Designing a nanobody against a bacterial Uup C-terminal domain-containing protein

A tyrosine sits among the charged and greasy side chains of a mostly helical surface on our target, a bacterial ABC transporter Uup C-terminal domain-containing protein. The binder facing it is a nanobody, with three binding loops, CDR1 to CDR3, on a supporting framework.

The target sequence: MEVMIMMSTDYVTTQLLQELSEAKTWPARYKQEIDRGSDLSHEIQEADKRIEELERRAKEAMKRLGCVSPETRSVYHGMADMLINWNDFKDSLG

The starting nanobody: QVQLVESGGGLVQAGGSLRLSCAASGSISDADTMGWYRQAPGKQRELVAAIYLFGDTKYADSVKGRFTLSRDNAKNTVYLQMNSLKPEDTAVYYCNVNGFRSYWGQGTQVTVSS

Backbone model:
């Protein structure tokens, strides 16, 4: 069994979960910068693209992992919480 | 597209109960979250309760132990059972389906009199 194959399976899911968790923190940080007077229009537009990409990767991972995998539940919750936080943040701007 | 139909709002005395319903129609991804937000006059809309694909739930601290969110997957419907209502629960309650795009109902008024 190749170490690269084993590491890439666990590593890919672990990396995705870390990226989802990190993206959940973006609203709070952007809010702080906006409160300090920063214009983050470009950064928010780029973040929106990143959120969409993370959602796509999460959905693809869930299909690959299958509905009974414990990792599927973890990926789903990470994605769902990220989307809630992001959409709440965007709603607060308008 | 997703269409949301809310019902169950109204006027109730403090300590009373209400049950909100939200039926979703149209194409709903298995990964989407359904739930309820509320907005009181002059305040920002806040999450009240969300139910995830696998059935576990999340609640705002202010409603924990008093509100219960449940889902009927066959009907794509969520129910918010609101017990021990307080005047501070007075708000327009919005059903929400959350994914990359967010879909909202028209809102239903809940008024809790003291």
């Amino acid at each position: 069994m190749e170490v690269m194959i084993m590491m890439s399976t666990d590593y890919v899911t672990t990396q995705l979960l870390q990226e989802l968790s990190e993206a959940k923190t973006w609203p709070a940080r952007y809010k702080q910068e906006i409160d300090r007077g920063s214009d983050l229009s470009h950064e928010i537009q780029e973040a929106d693209k990143r959120i969409e990409e993370l959602e796509r990767r999460a959905k693809e991972a869930m299909k690959r992992l299958g509905c009974v995998s414990p990792e599927t539940r973890s990926v789903y919750h990470g994605m769902a919480d990220m989307l809630i936080n992001w959409n709440d943040f965007k709603d607060s701007l308008g | 597209q997703v269409q949301l139909v809310e019902s169950g709002g109204g006027l109730v005395q403090a300590g009373g109960s209400l049950r909100l319903s939200c039926a979703a129609s149209g194409s709903i991804s298995d990964a989407d979250t359904m739930g309820w937000y509320r907005q009181a006059p002059g305040k920002q809309r806040e999450l009240v309760a969300a139910i995830y694909l696998f059935g576990d739930t999340k609640y705002a601290d202010s409603v924990k132990g008093r509100f219960t969110l449940s889902r009927d997957n066959a009907k794509n419907t969520v129910y918010l059972q609101m017990n021990s209502l307080k005047p501070e629960d007075t708000a327009v309650y919005y059903c929400n389906v959350n994914g990359f795009r967010s879909y909202w109902g028209q809102g239903t008024q809940v008024t809790v009199s003291s």

The structures and binding changes here are all computed, with nothing measured. Positions run sequentially along each chain, without antibody numbering. Each variant is built on and compared with the best design so far, the template, and every replacement is in the binder.

Is D to N at position 56 a predicted upgrade? This CDR2 aspartate forms a salt bridge with the target's R73 and a hydrogen bond with its H77. No, it's a downgrade, and the model cannot place the variant reliably. Asparagine keeps the shape but drops the charge, which may matter beside an arginine.

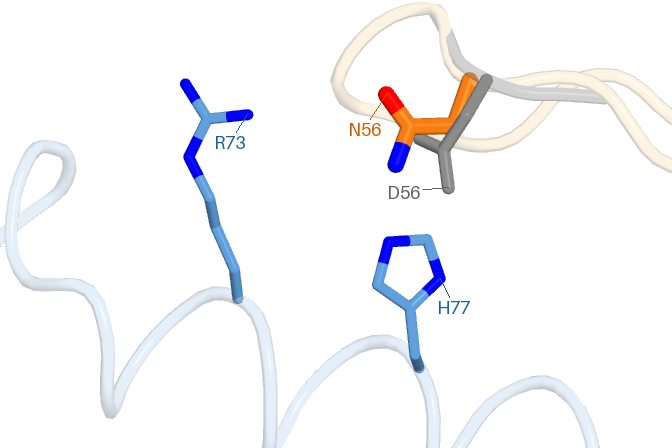
D to N at position 56 beside target R73 and H77, with the old side chain gray, the new one orange and the target's residues blue. These views use one predicted model apiece and draw its polar contacts as dashes; the text counts only contacts that most of the models share.

Weaker or stronger: the binder with G to W at position 99? This CDR3 glycine hydrogen bonds through its backbone to target N87. Weaker, the model predicts, with no dependable docking. The loop probably lacks room for so large a ring system.

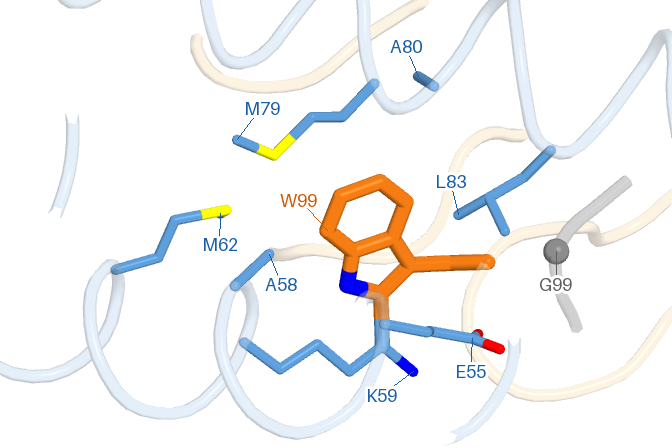
G to W at position 99, near target E55, M79 and L83.

Is the variant with D to T at position 56, the partner of target R73 and H77, predicted to bind worse than the template? Yes, worse, and its placement is uncertain. Threonine can hydrogen bond, but it is neutral and branched, perhaps a poor stand-in for a carboxylate.

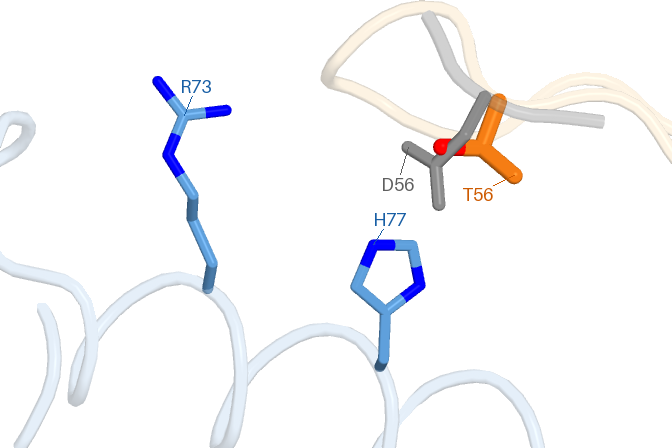
D to T at position 56, with target R73 and H77.

How does the computed favourability of binding respond to F to Q at position 54 plus F to H at position 100? Binder F54 rests against target R73 and Y76, while F100 lies across D48, I51, E52 and E55, its backbone bonded to E55. It goes down, and no reliable structure emerges. Both sites become more polar, but this variant cannot separate their effects.

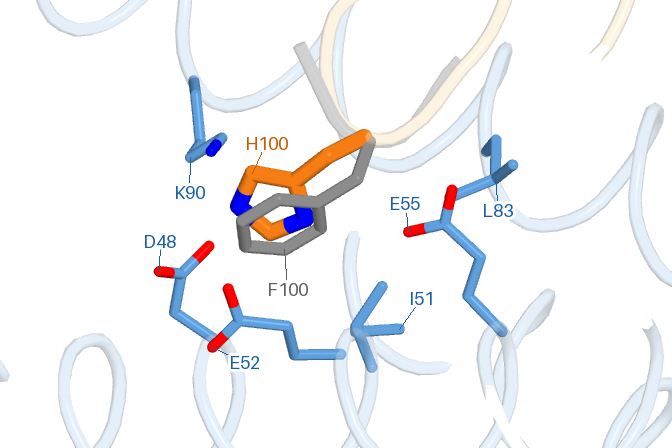
F to H at position 100, among target D48, I51, E52 and E55.

Does T to Y at position 33 leave predicted binding better or worse? This CDR1 threonine hydrogen bonds to target Y76. Worse, with no convincing fit. A bulky ring may crowd the tyrosine that the short hydroxyl reaches comfortably.

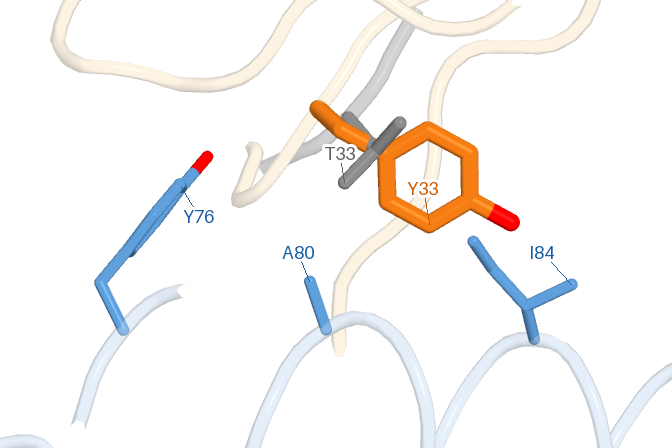
T to Y at position 33, facing target Y76, A80 and I84.

What does Y to E at position 52 do to the modelled interaction? This CDR2 tyrosine covers target Y76, H77 and A80 and hydrogen bonds to D81. It loosens it, and the binder's position becomes uncertain. Glutamate gives up the ring and would bring a negative charge near D81, both plausible costs.

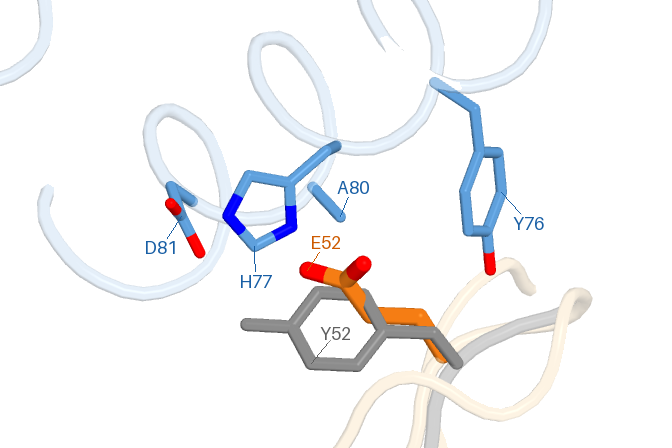
Y to E at position 52, with target Y76, H77, A80 and D81.

Is F to H at position 100, alone this time, a predicted upgrade? The phenylalanine spans target D48, I51, E52 and E55. No, it's a sideways move, and the template stays. Histidine touches E52 and hydrogen bonds to E55, while binder N98 and S102 settle against target N87. Polar contacts may offset the lost packing. That casts suspicion on position 54 in the earlier pair, though its replacement is never tested alone.

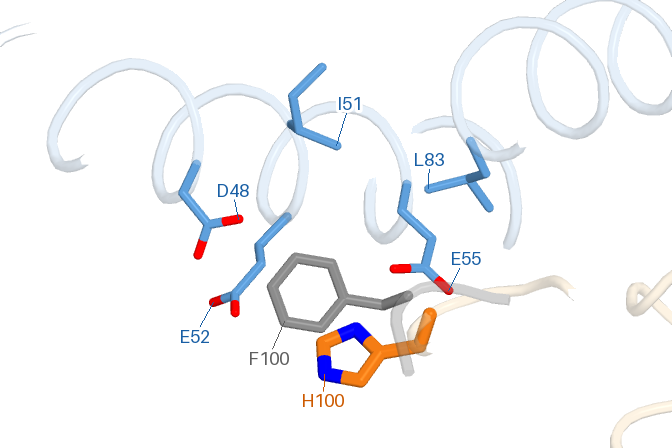
F to H at position 100, near target I51, E52, E55 and L83.

Weaker or stronger: the binder with N to S at position 98? This CDR3 asparagine leans on target I84 and hydrogen bonds to N87. Weaker, by prediction, and without a trustworthy placement. Serine may be too short to do both jobs.

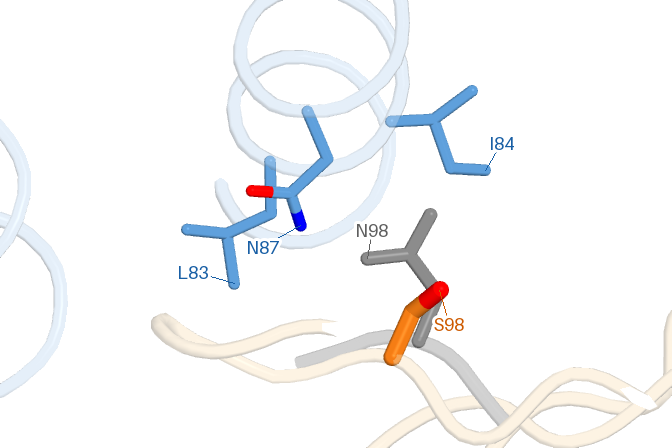
N to S at position 98, beside target L83, I84 and N87.

Is the variant with S to T at position 102 predicted to bind worse? This CDR3 serine only grazes target N87. No, it's far better, and it becomes the template. Threonine sits snugly against N87, its extra methyl group probably filling a gap. Binder A31 meanwhile loses touch with target K59 and Y76, so the contacts hardly explain the size of the gain.

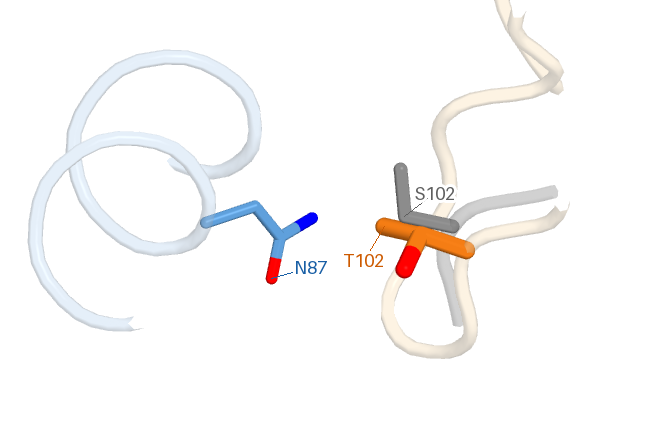
S to T at position 102, next to target N87.

How is computed binding affected by Y to R at position 52, where the ring meets target Y76, H77 and A80 and the hydroxyl meets D81? It becomes much less favourable, with no reliable docking. Arginine could in principle pair with D81, but a flexible charged chain seems unable to replace the flat ring.

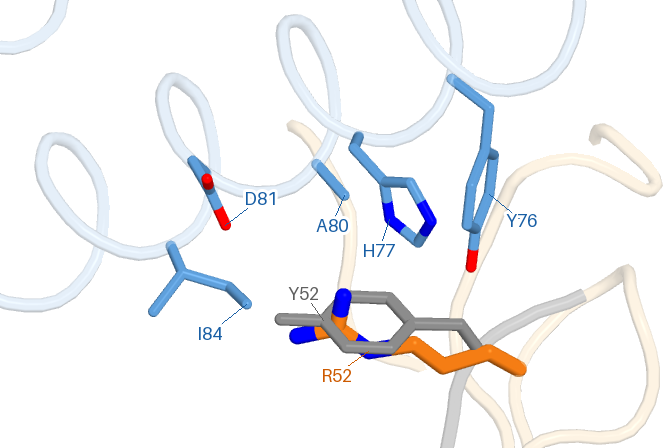
Y to R at position 52, facing target Y76, H77, A80 and D81.

Does Y to L at position 52, against that same target patch, leave predicted binding better or worse? Worse. Leucine still touches Y76 and H77 but loses A80 and the bond to D81. New contacts elsewhere, including a salt bridge from binder D32 to target K59, do not make up for it. Greasiness alone is apparently not enough here.

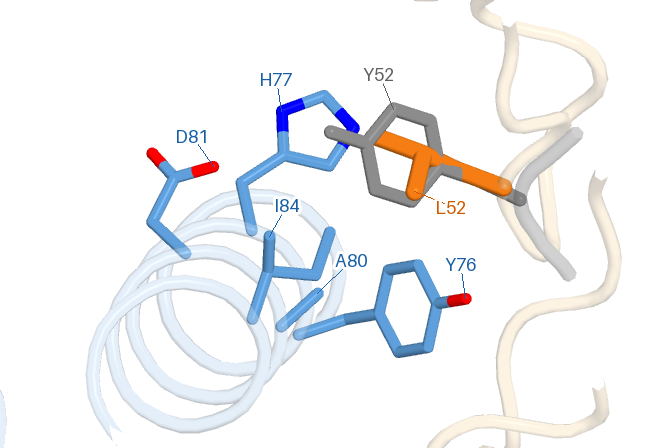
Y to L at position 52, with target Y76, H77, A80 and D81.

What do D to M at position 56 and F to L at position 100 do to the modelled interaction? In this template, D56 hydrogen bonds to target H77, and F100 contacts D48, I51, E52 and L83, its backbone bonded to E55. They loosen it greatly, leaving the structure uncertain. A polar partner and an aromatic ring disappear together, so neither can take the blame alone.

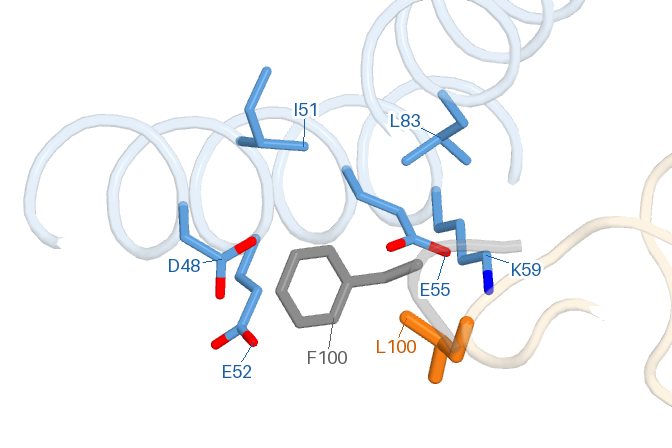
F to L at position 100, among target D48, I51, E52 and L83.

Is L to I at position 53 a predicted upgrade? This CDR2 leucine nestles against target Y76 and bonds to it through the backbone. Yes, it's an upgrade, and the new template. Isoleucine makes the same contacts, so they don't explain the gain. Branching nearer the backbone might steady the loop.

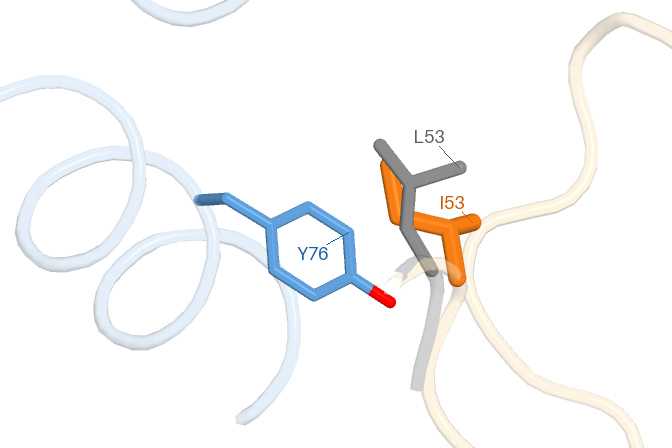
L to I at position 53, against target Y76.

Weaker or stronger: the binder with T to S at position 102, where threonine rests on target N87? Weaker, in the model. Serine hydrogen bonds to N87, and binder A31 regains target K59, yet the snug contact is lost. Together with the earlier change in the other direction, this suggests the methyl group is worth more than that bond.

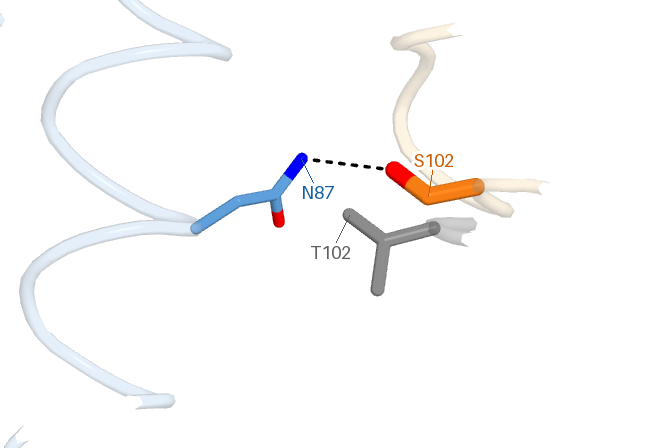
T to S at position 102, beside target N87.

Is the variant with Y to I at position 52 predicted to bind worse? The tyrosine still spans target Y76, H77, A80 and D81. Yes, far worse, with no credible placement. Like leucine, isoleucine lacks the ring and hydroxyl, and its branching may fit even less well.

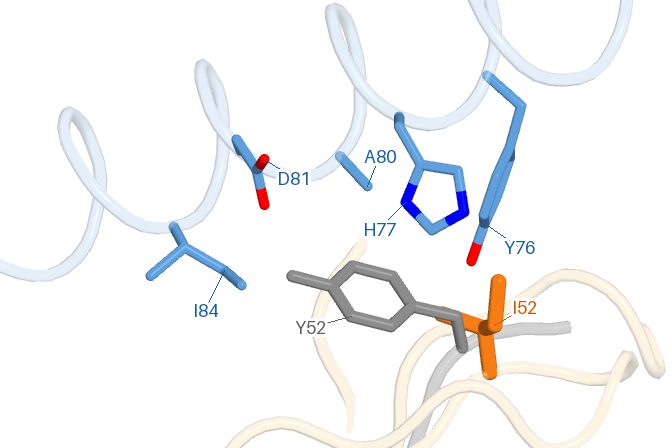
Y to I at position 52, laid onto the earlier design's pose, with target Y76, H77, A80 and D81.

How is computed binding affected by I to V at position 53 with D to W at position 56? The isoleucine contacts target Y76, and the aspartate bonds to H77. It becomes much less favourable, and the docking is unreliable. Valine may offer too little surface or tryptophan too much bulk, but their effects cannot be told apart.

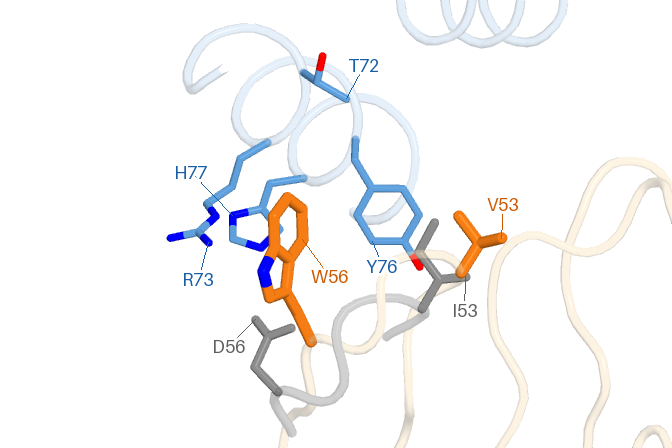
D to W at position 56 and I to V at position 53, near target R73, Y76 and H77.

Does D to S at position 56, the hydrogen bond partner of target H77, leave predicted binding better or worse? Worse. Serine only brushes H77, and a regained contact between binder A31 and target K59 does not rescue it. As with asparagine and threonine, a neutral polar group seems no substitute for the carboxylate.

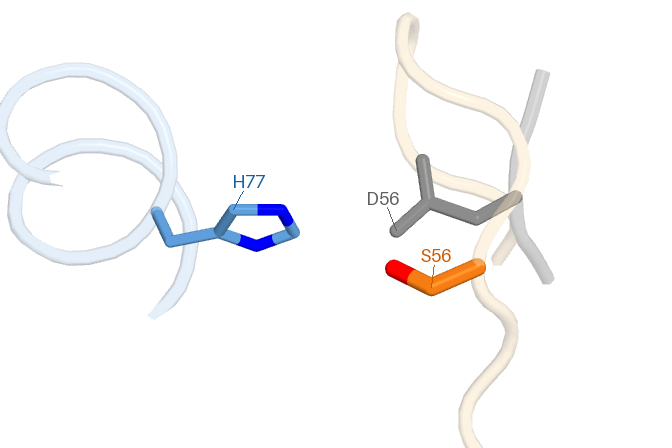
D to S at position 56, next to target H77.

What do D to Q at position 32 and G to S at position 99 do to the modelled interaction? Binder D32, in CDR1, sits near the like-charged target E55 and bonds through its backbone to Y76, while G99's backbone bonds to N87. They tighten it, and both are kept. Q32 hydrogen bonds to E55 and lies against M79 and A80, and S99 keeps the bond to N87. Binder F54 gains target V68, while Y52 loses its contact with Y76 and I53 its backbone bond there. Relieving charge repulsion is a plausible reason, but neither replacement is isolated.

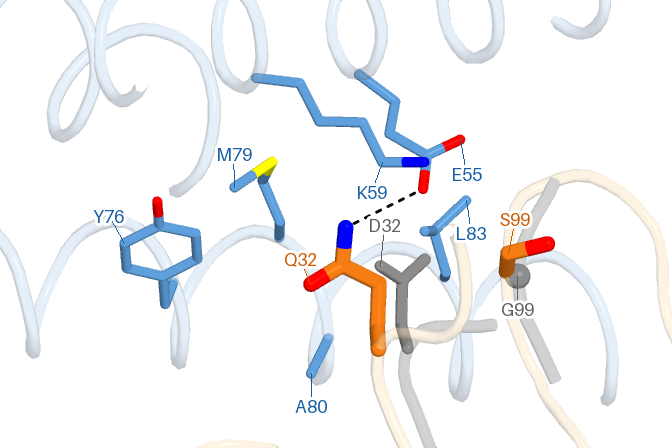
D to Q at position 32 and G to S at position 99, with target E55, M79, A80 and L83.

That variant is the best overall, predicted to bind far better than the start, with a confidently modelled interface. It carries Q32, I53, S99 and T102.

The final nanobody: QVQLVESGGGLVQAGGSLRLSCAASGSISDAQTMGWYRQAPGKQRELVAAIYIFGDTKYADSVKGRFTLSRDNAKNTVYLQMNSLKPEDTAVYYCNVNSFRTYWGQGTQVTVSS

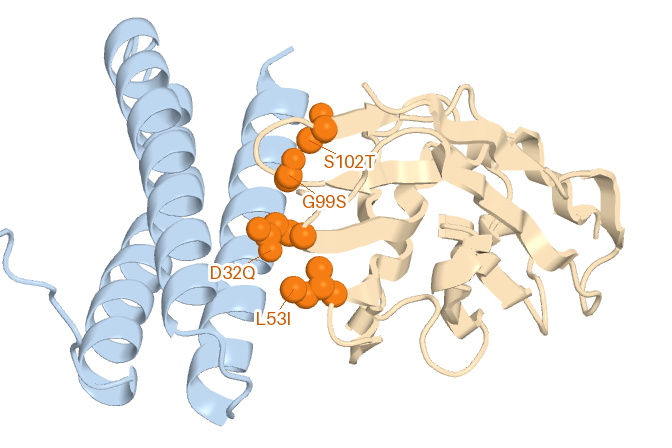
The whole final complex, with the target pale blue, the binder pale orange and the side chains that differ from the start as orange spheres.

So what does this target want? The predictions favor a CDR2 that covers the target's stretch from R73 to D81: tyrosine at 52 for its ring and its bond to D81, isoleucine at 53 and probably phenylalanine at 54 against Y76, and aspartate at 56 for R73 and H77. Around target N87, they favor asparagine at 98, a small residue at 99 and threonine at 102. Position 100 takes either phenylalanine or histidine. Glutamine at 32 appears to suit target E55, though it is only seen alongside S99. The framework adds untested support, with binder Y37 bonding to target D88, and R45 and CDR2's K58 pairing with target D91 and D81.

The predictions argue against large rings at 33 and 99, shorter side chains at 98 and 102, a neutral residue at 56, and charged or aliphatic substitutes for the tyrosine at 52.